# Substitutions in a minibinder against a Burkholderiaceae peptidase A2 domain-containing protein

An exposed β-strand beside a helix poses a twofold chemical problem. A binder must satisfy backbone groups that would otherwise hydrogen-bond to water, while covering hydrophobic side chains interspersed with charged ones. The target here, a peptidase A2 domain-containing protein from Burkholderiaceae, presents such a site.

Target sequence: MTGTLAAMLLTACGKTDEPVAIVPIQDSQTPIFMSVEAGARTYRMVFDTGASYTVIDSRTATRDLRPMSDAALSAWTRFGEPLGKSVSLLEGSATIRYYESPALRYGQWAVASRGIAPAIDLPLLTQWSMDLGARVDGAVGAATLSTLNWVLNRRDRRLEGYRFSSKMFRAESTGMTCVPMLTLPEGTPAISIEIDGHPAVMTIDTGYIGNTSGGLSVGDIATLRYLSALAGEMTIDKPGADRDAKGKPVVVVKTKPVSLASLSMDGLVFQQTGVASARLGLGFLYKFEKIALNFDRHRFCFSALAQTAPDALPTP

Starting 64-residue minibinder: MKITIEDLQKLAKQYPNIRLVEKDDYQELIFFKNGKEALKVIIYNPDENSELIHHLIAYFAQSL

The two are predicted to dock like this:
Amino acid sequence: MTGTLAAMLLTACGKTDEPVAIVPIQDSQTPIFMSVEAGARTYRMVFDTGASYTVIDSRTATRDLRPMSDAALSAWTRFGEPLGKSVSLLEGSATIRYYESPALRYGQWAVASRGIAPAIDLPLLTQWSMDLGARVDGAVGAATLSTLNWVLNRRDRRLEGYRFSSKMFRAESTGMTCVPMLTLPEGTPAISIEIDGHPAVMTIDTGYIGNTSGGLSVGDIATLRYLSALAGEMTIDKPGADRDAKGKPVVVVKTKPVSLASLSMDGLVFQQTGVASARLGLGFLYKFEKIALNFDRHRFCFSALAQTAPDALPTP
Amino acid sequence: MKITIEDLQKLAKQYPNIRLVEKDDYQELIFFKNGKEALKVIIYNPDENSELIHHLIAYFAQSL
């Protein structure tokens, strides 16, 4: 106890190199939650690299915030962030409405300035609120998350956000294998993996929850032909299979062998989804002992594979 | 139309690059390309999933 406390005090000396955000993680079936300060309120928000922007749930916004007038929105459009009218979801799209927002903060990290918050009716947040038994108020998206570099550490069970100038981030990511991290047109991060020698670009989606490595796009014929070329195994309608929005059993695909730089894996397991882009979720990210998201230099870095299954994090 | 187990048996006999392996609760439909296993499809309830199964069979039948 004394040695552990002394080590924590030494590493916790407040420096500009220290993490400005520490976010706990649990398992691949649990969203990564942040307690975000919104004025006098605290919002439960999901750490979601798969979302383009930070958004508030419509029910939370209607309860707590004042809607923006058309005149006020026009002023923001000309002098603020670009304003979208809809956002893509796993189940389709949703209309965006805009509200006046207090500054959003997470500890010492300024998540968003006072001003404007997009609000949407997100069925997934509603589902998680019901499953959790507590409200999920929104998502912190890639436009916000990409202002820091992040280290995901399975052993310590946390994400650590670092300023781009942090020497500690560079030290924490030293010795990792890195690949280019692309920025997709919608602002989300992605990597190229090789499946049977063929490149596949996939979104890094911390908001994709589940035991599989991620989700693949809708099963139309063109998508299915692509999956059939890269798949080594498909499972159709196994008892207990997840169901899509139409109540049909979700197809599970195990790919042919995968490589990521010098790392080789037997295959990755995906579920078919309604989203157009392929996604690597928590089930993929938690395969590694440590991940670094270097948004400053556009690199995805990883350590050795973990010894335990992705849906079970090690006990501290 | 719906695909029965008999339909799968007939298709496997018709195409040399398709093999059916029957198990207690499911079927394995194994597709070969150039003599090597290219895809294994584990199917529960083939009659409820006929459209997908037809697309897979058509795709691999064209690859002979």

All structures and binding effects described here are computed predictions, not measurements.

In the starting model, the binder's third strand and the following loop pair with the target backbone at G232, M234 and I236. Binder N45 and N49 hydrogen-bond to target D237, and the binder's second helix lies against target I221, L224, R225 and S228. Each mutant is made from, and compared with, the running best, initially this design. Residues numbered up to 64 below belong to the binder, and those above 200 to the target.

## K13D+A38N

K13D+A38N is predicted to boost binding. On the third strand, A38 only grazes the target, whereas the longer, polar N38 hydrogen-bonds to K256. Position 13, in the first helix, has no lasting target contact in either form. The new bond is a plausible cause, although the substitutions are not tested separately. Both enter the running best.

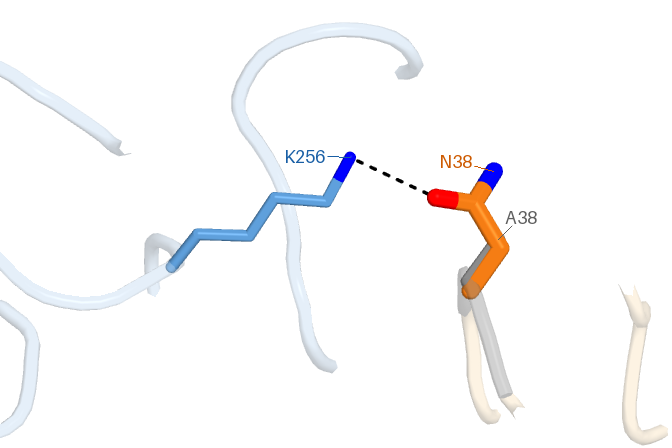
A38N beside target K256, with the old side chain gray, the new one orange and target residues blue. Dashes in these pictures mark polar contacts in a single prediction; some don't hold up in repeat predictions, and the text doesn't count them.

## N45L+E48P

The N45L+E48P mutant is expected to be a far weaker binder and is discarded. Loop residue N45 ordinarily hydrogen-bonds to D237, which E48 merely brushes; the mutant cannot be placed reliably. Leucine cannot form that side-chain bond, and proline may distort the start of the second helix.

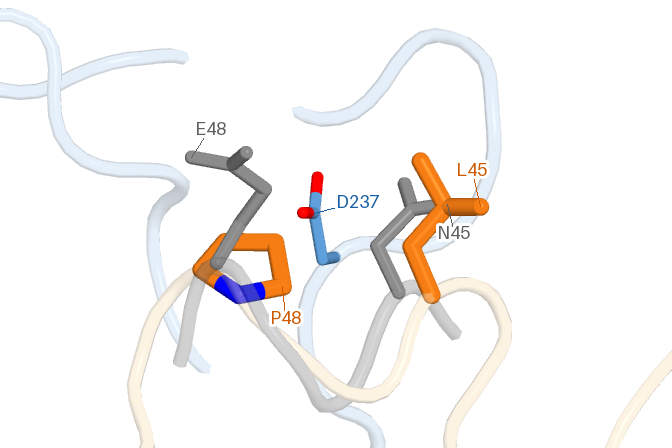
N45L+E48P near target D237, overlaid on the earlier pose.

## N49Q+Y59A

N49Q+Y59A is predicted to diminish binding greatly and is not kept. Q49 still lies against I236 but hydrogen-bonds to Q272 instead of D237, while A59 meets Y226 instead of R225 and S228. The binder shifts, losing the bond between N38 and K256. A longer amide and a truncated side chain may together unsettle both ends of the second helix.

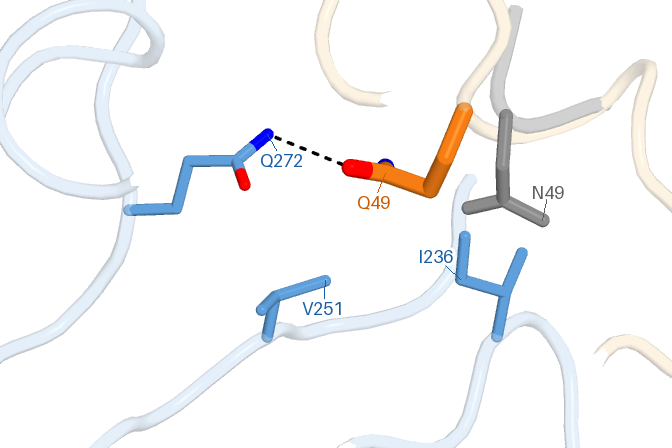
N49Q with target I236, V251 and Q272, the old binder overlaid on the new pose.

## L56I+F60L

With L56I+F60L, predicted binding is essentially unchanged, and the running best stands. L56 rests on L224 and M234, whereas I56 only skims M234 and I236. Position 60 keeps its contact with S228. A new hydrogen bond from Y59 to R225 may offset the looser packing.

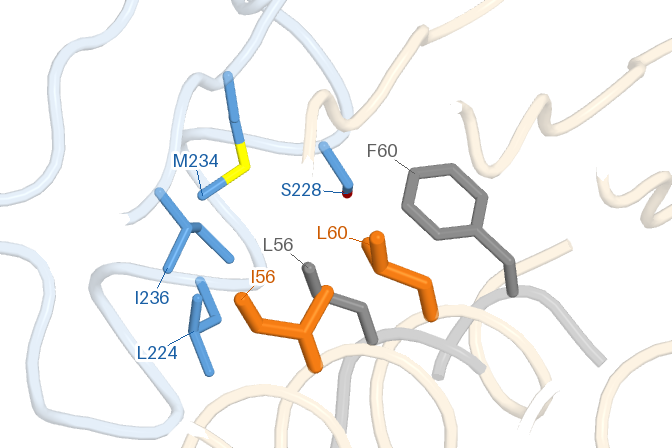
L56I+F60L with target L224, S228, M234 and I236.

## L39F+I42L

A weaker binder is expected from L39F+I42L, so neither substitution is retained. F39 covers the same stretch as leucine, A231 to M234, and L42 preserves both the packing on E233 and T235 and the backbone bonds. These contacts do not explain the loss.

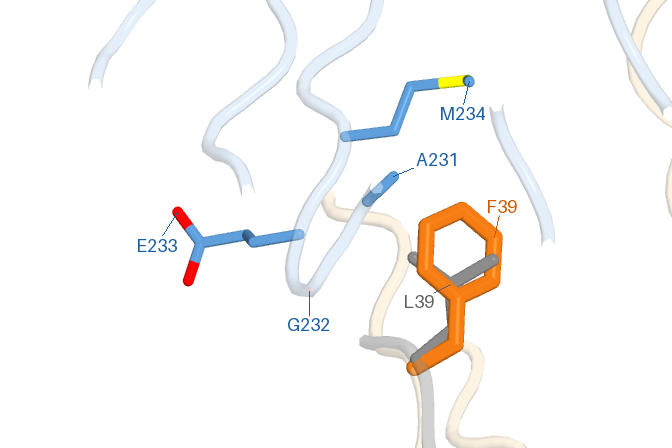
L39F against target A231 through M234.

## K40N+N49L

K40N+N49L is predicted to diminish binding sharply and is set aside. In the running best, the K40 backbone pairs with G232 and M234, and N49 bonds to D237. No dependable arrangement emerges for the mutant. Asparagine generally suits strands less well than lysine, and leucine lacks a polar group for D237, so either could contribute.

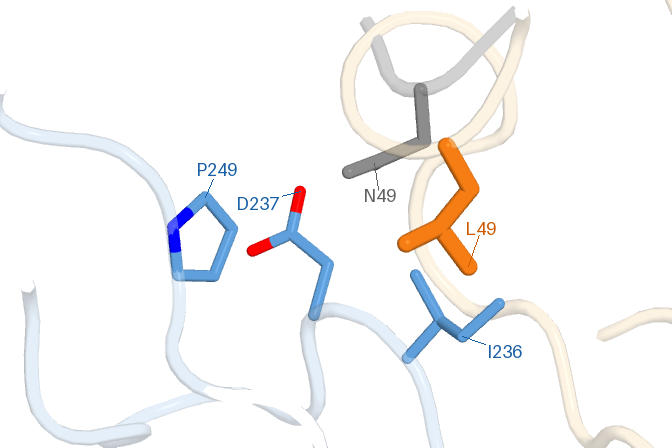
N49L near target I236, D237 and P249, overlaid on the earlier pose.

## L39F+Y59F

The L39F+Y59F mutant is expected to bind more weakly and is dropped. F39 again keeps leucine's partners, but F59 moves from R225 and S228 to L224. H55 loses I221 and L56 loses L224, suggesting a less well seated helix. L39F has now accompanied two losses, although never alone.

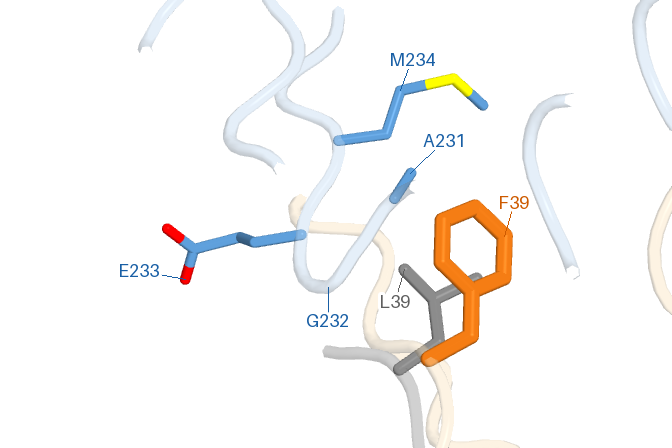
L39F beside target A231, G232, E233 and M234.

## H55D+Y59V

H55D+Y59V is expected to be a stronger binder and becomes the running best. D55 contacts I221, as histidine does. Whereas tyrosine lies on R225 and S228, V59 meets I221, L224 and R225, and neighboring F60 gains L227. A compact branched side chain may let the helices mesh more closely, though the aspartate could share the credit.

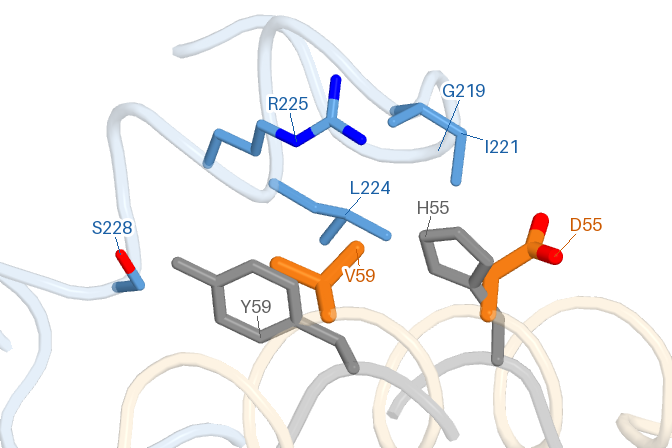
H55D+Y59V with target G219, I221, L224, R225 and S228.

## D47A+L56I

D47A+L56I is predicted to boost binding, and both substitutions are carried forward. Position 47 makes no persistent contact before or after. I56 retains L224 and M234, and F60 now also reaches M234. Since L56I brings no net gain alongside F60L, the benefit may depend on its present neighbors, or on alanine stabilizing the second helix.

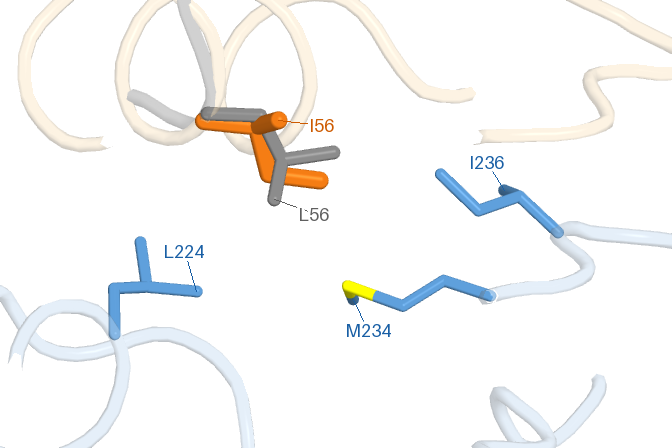
L56I among target L224, M234 and I236.

## K40E+I56V

K40E+I56V is predicted to diminish binding, leaving the running best in place. E40 keeps the backbone bond to M234 but loses that to G232, and the smaller V56 exchanges L224 for V218. Reduced strand pairing, poorer filling or repulsion between E40 and target E233 could be responsible.

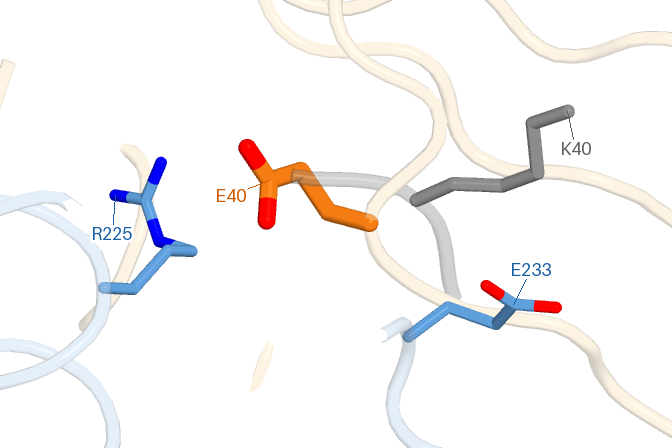
K40E with target R225 and E233, the old binder overlaid on the new pose.

## L39Y+L52V

L39Y+L52V is expected to be a much weaker binder and is rejected. Y39 adds M234 to leucine's contacts, and V52 still touches I236. Elsewhere, I56 loses L224, and packing against D237 passes from N45 to N49. These modest rearrangements do not readily account for so large an effect.

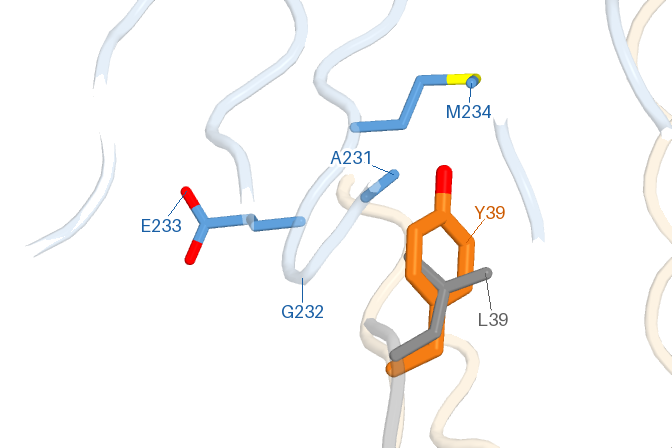
L39Y alongside target A231 through M234.

## K40P+Y44Q

For K40P+Y44Q, predicted binding falls steeply, and neither change is adopted. The mutant's position on the target is uncertain. Proline lacks the backbone NH that K40 offers for strand pairing, while glutamine removes the ring that Y44 spreads over T235, D237, K238 and P239. Either loss could undermine the interface.

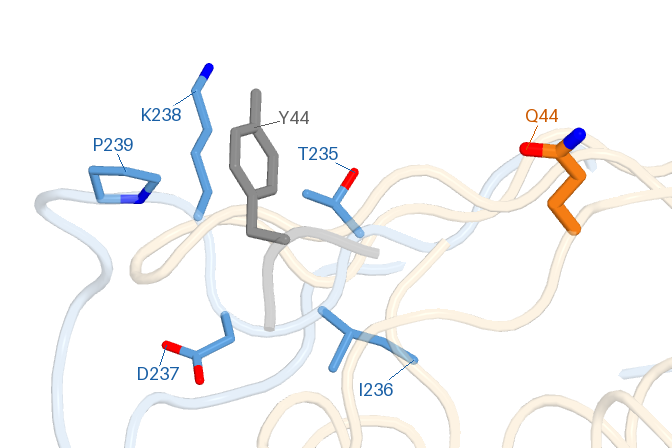
Y44Q near target T235 through P239, overlaid on the earlier pose.

## V41F+L52I

V41F+L52I is expected to be a weaker binder and is not retained. V41 spans M234 and I236, but F41 contacts only M234; position 52 keeps I236. I56 also loses L224 and F60 loses M234, consistent with a bulky ring crowding the second helix, though L52I may contribute.

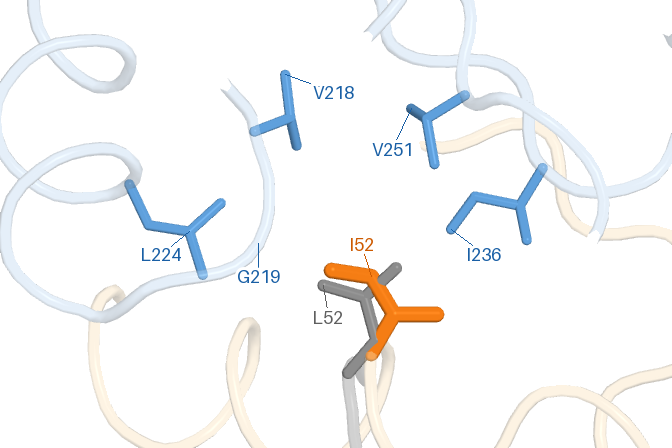
L52I among target V218, G219, L224, I236 and V251.

## Y44I+V59L

Y44I+V59L is predicted to diminish binding severely, so the running best stays. The mutant yields no trustworthy complex. Isoleucine may be unable to reproduce the flat contact of Y44 with the target loop, and leucine may be too long for valine's place among I221, L224 and R225.

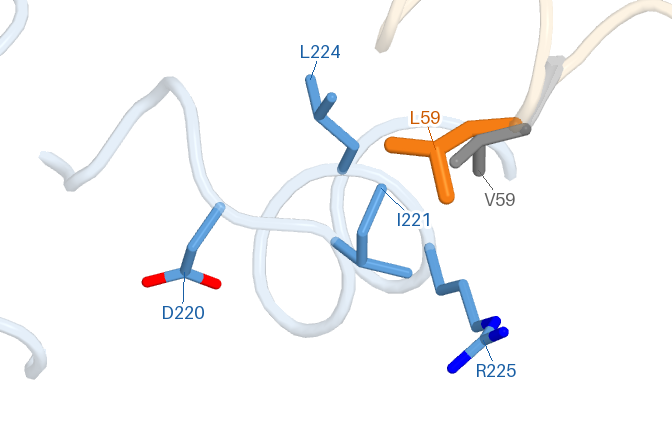
V59L near target D220, I221, L224 and R225, overlaid on the earlier pose.

## L39I+Y44F

L39I+Y44F is expected to bind about as well as the running best and does not replace it. I39 leaves A231, G232 and E233 for S228. F44 reproduces tyrosine's contacts, including the backbone bond to I236, suggesting that the ring matters more than the hydroxyl.

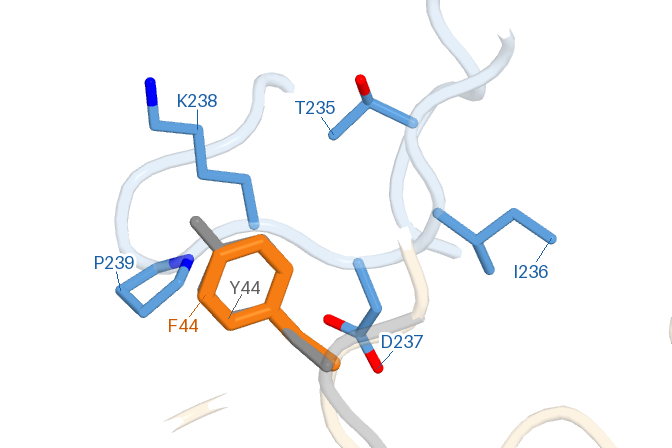
Y44F against target T235 through P239.

## N38D+I42V

N38D+I42V makes little difference to predicted binding and is not carried forward. In the running best, N38 now makes only glancing contact with K256; D38 forms a salt bridge with it. V42 keeps isoleucine's packing partners and backbone bonds. The salt bridge may gain little over hydration, or the smaller valine may cancel its benefit.

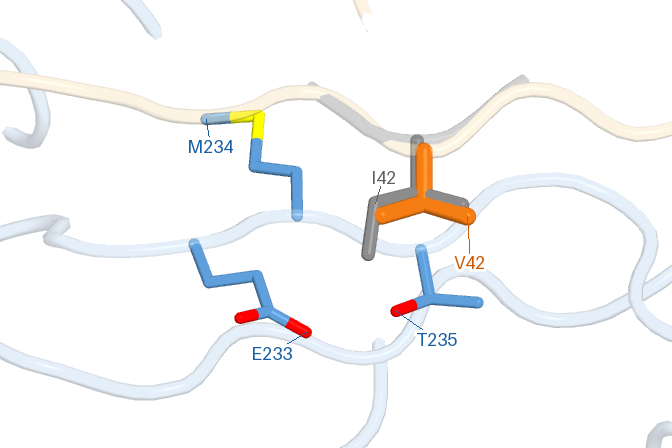
I42V beside target E233, M234 and T235.

## N49L+D55Q

A far weaker binder is expected from N49L+D55Q, which is discarded. Q55 still contacts I221. L49 touches I236 and P249 but loses the bond to D237, and L52 loses I236. E48 gains a salt bridge to R243 yet approaches the like-charged D237. Disrupted polar pairing around D237 is a plausible explanation.

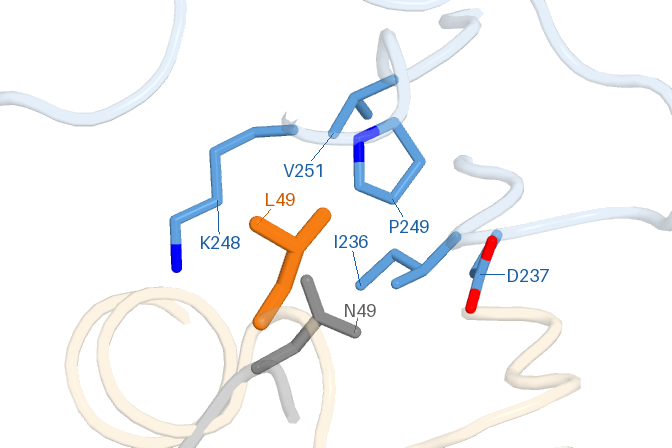
N49L with target I236, D237, K248, P249 and V251.

## K13D+A38N+D47A+H55D+L56I+Y59V

The best design overall combines these six substitutions. It has a confidently modelled interface and is expected to be a far stronger binder than the starting design.

Final sequence: MKITIEDLQKLADQYPNIRLVEKDDYQELIFFKNGKENLKVIIYNPAENSELIHDIIAVFAQSL

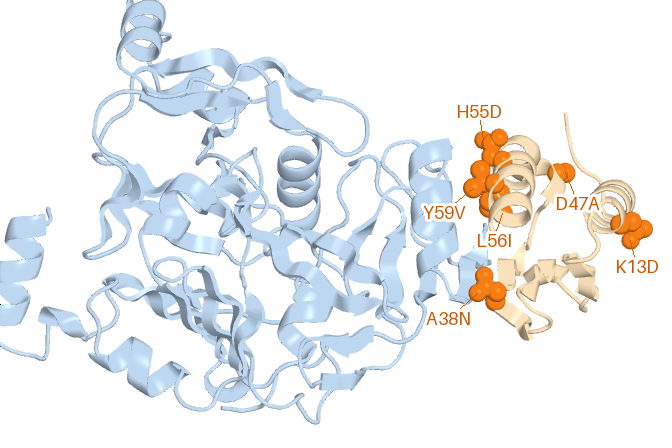
The final complex, with the target pale blue, the binder pale orange and substituted side chains as orange spheres.

The predictions favor a binder that pairs its backbone at positions 40, 42 and 44 with target G232, M234 and I236. Along this segment they favor aliphatic residues at 39, lysine at 40, valine at 41, isoleucine or valine at 42, and an aromatic ring at 44. Asparagines at 45 and 49 supply hydrogen bonds to target D237, and every mutant replacing either is predicted to bind far more weakly. On the second helix, L52, I56, V59 and F60 cover the hydrophobic surface formed by target I221, L224, L227, M234 and I236, flanked by D55 and by a hydrogen bond from S63 to target S228.

The predictions disfavor mutants with aromatic bulk at 39 or 41, poor strand formers at 40, loss of the ring at 44, or shortening to valine at 52 or 56. Because every mutant carries paired substitutions, these individual preferences remain inferences. Together they point to intact strand pairing, short polar partners for D237 and hydrophobic side chains sized to fit.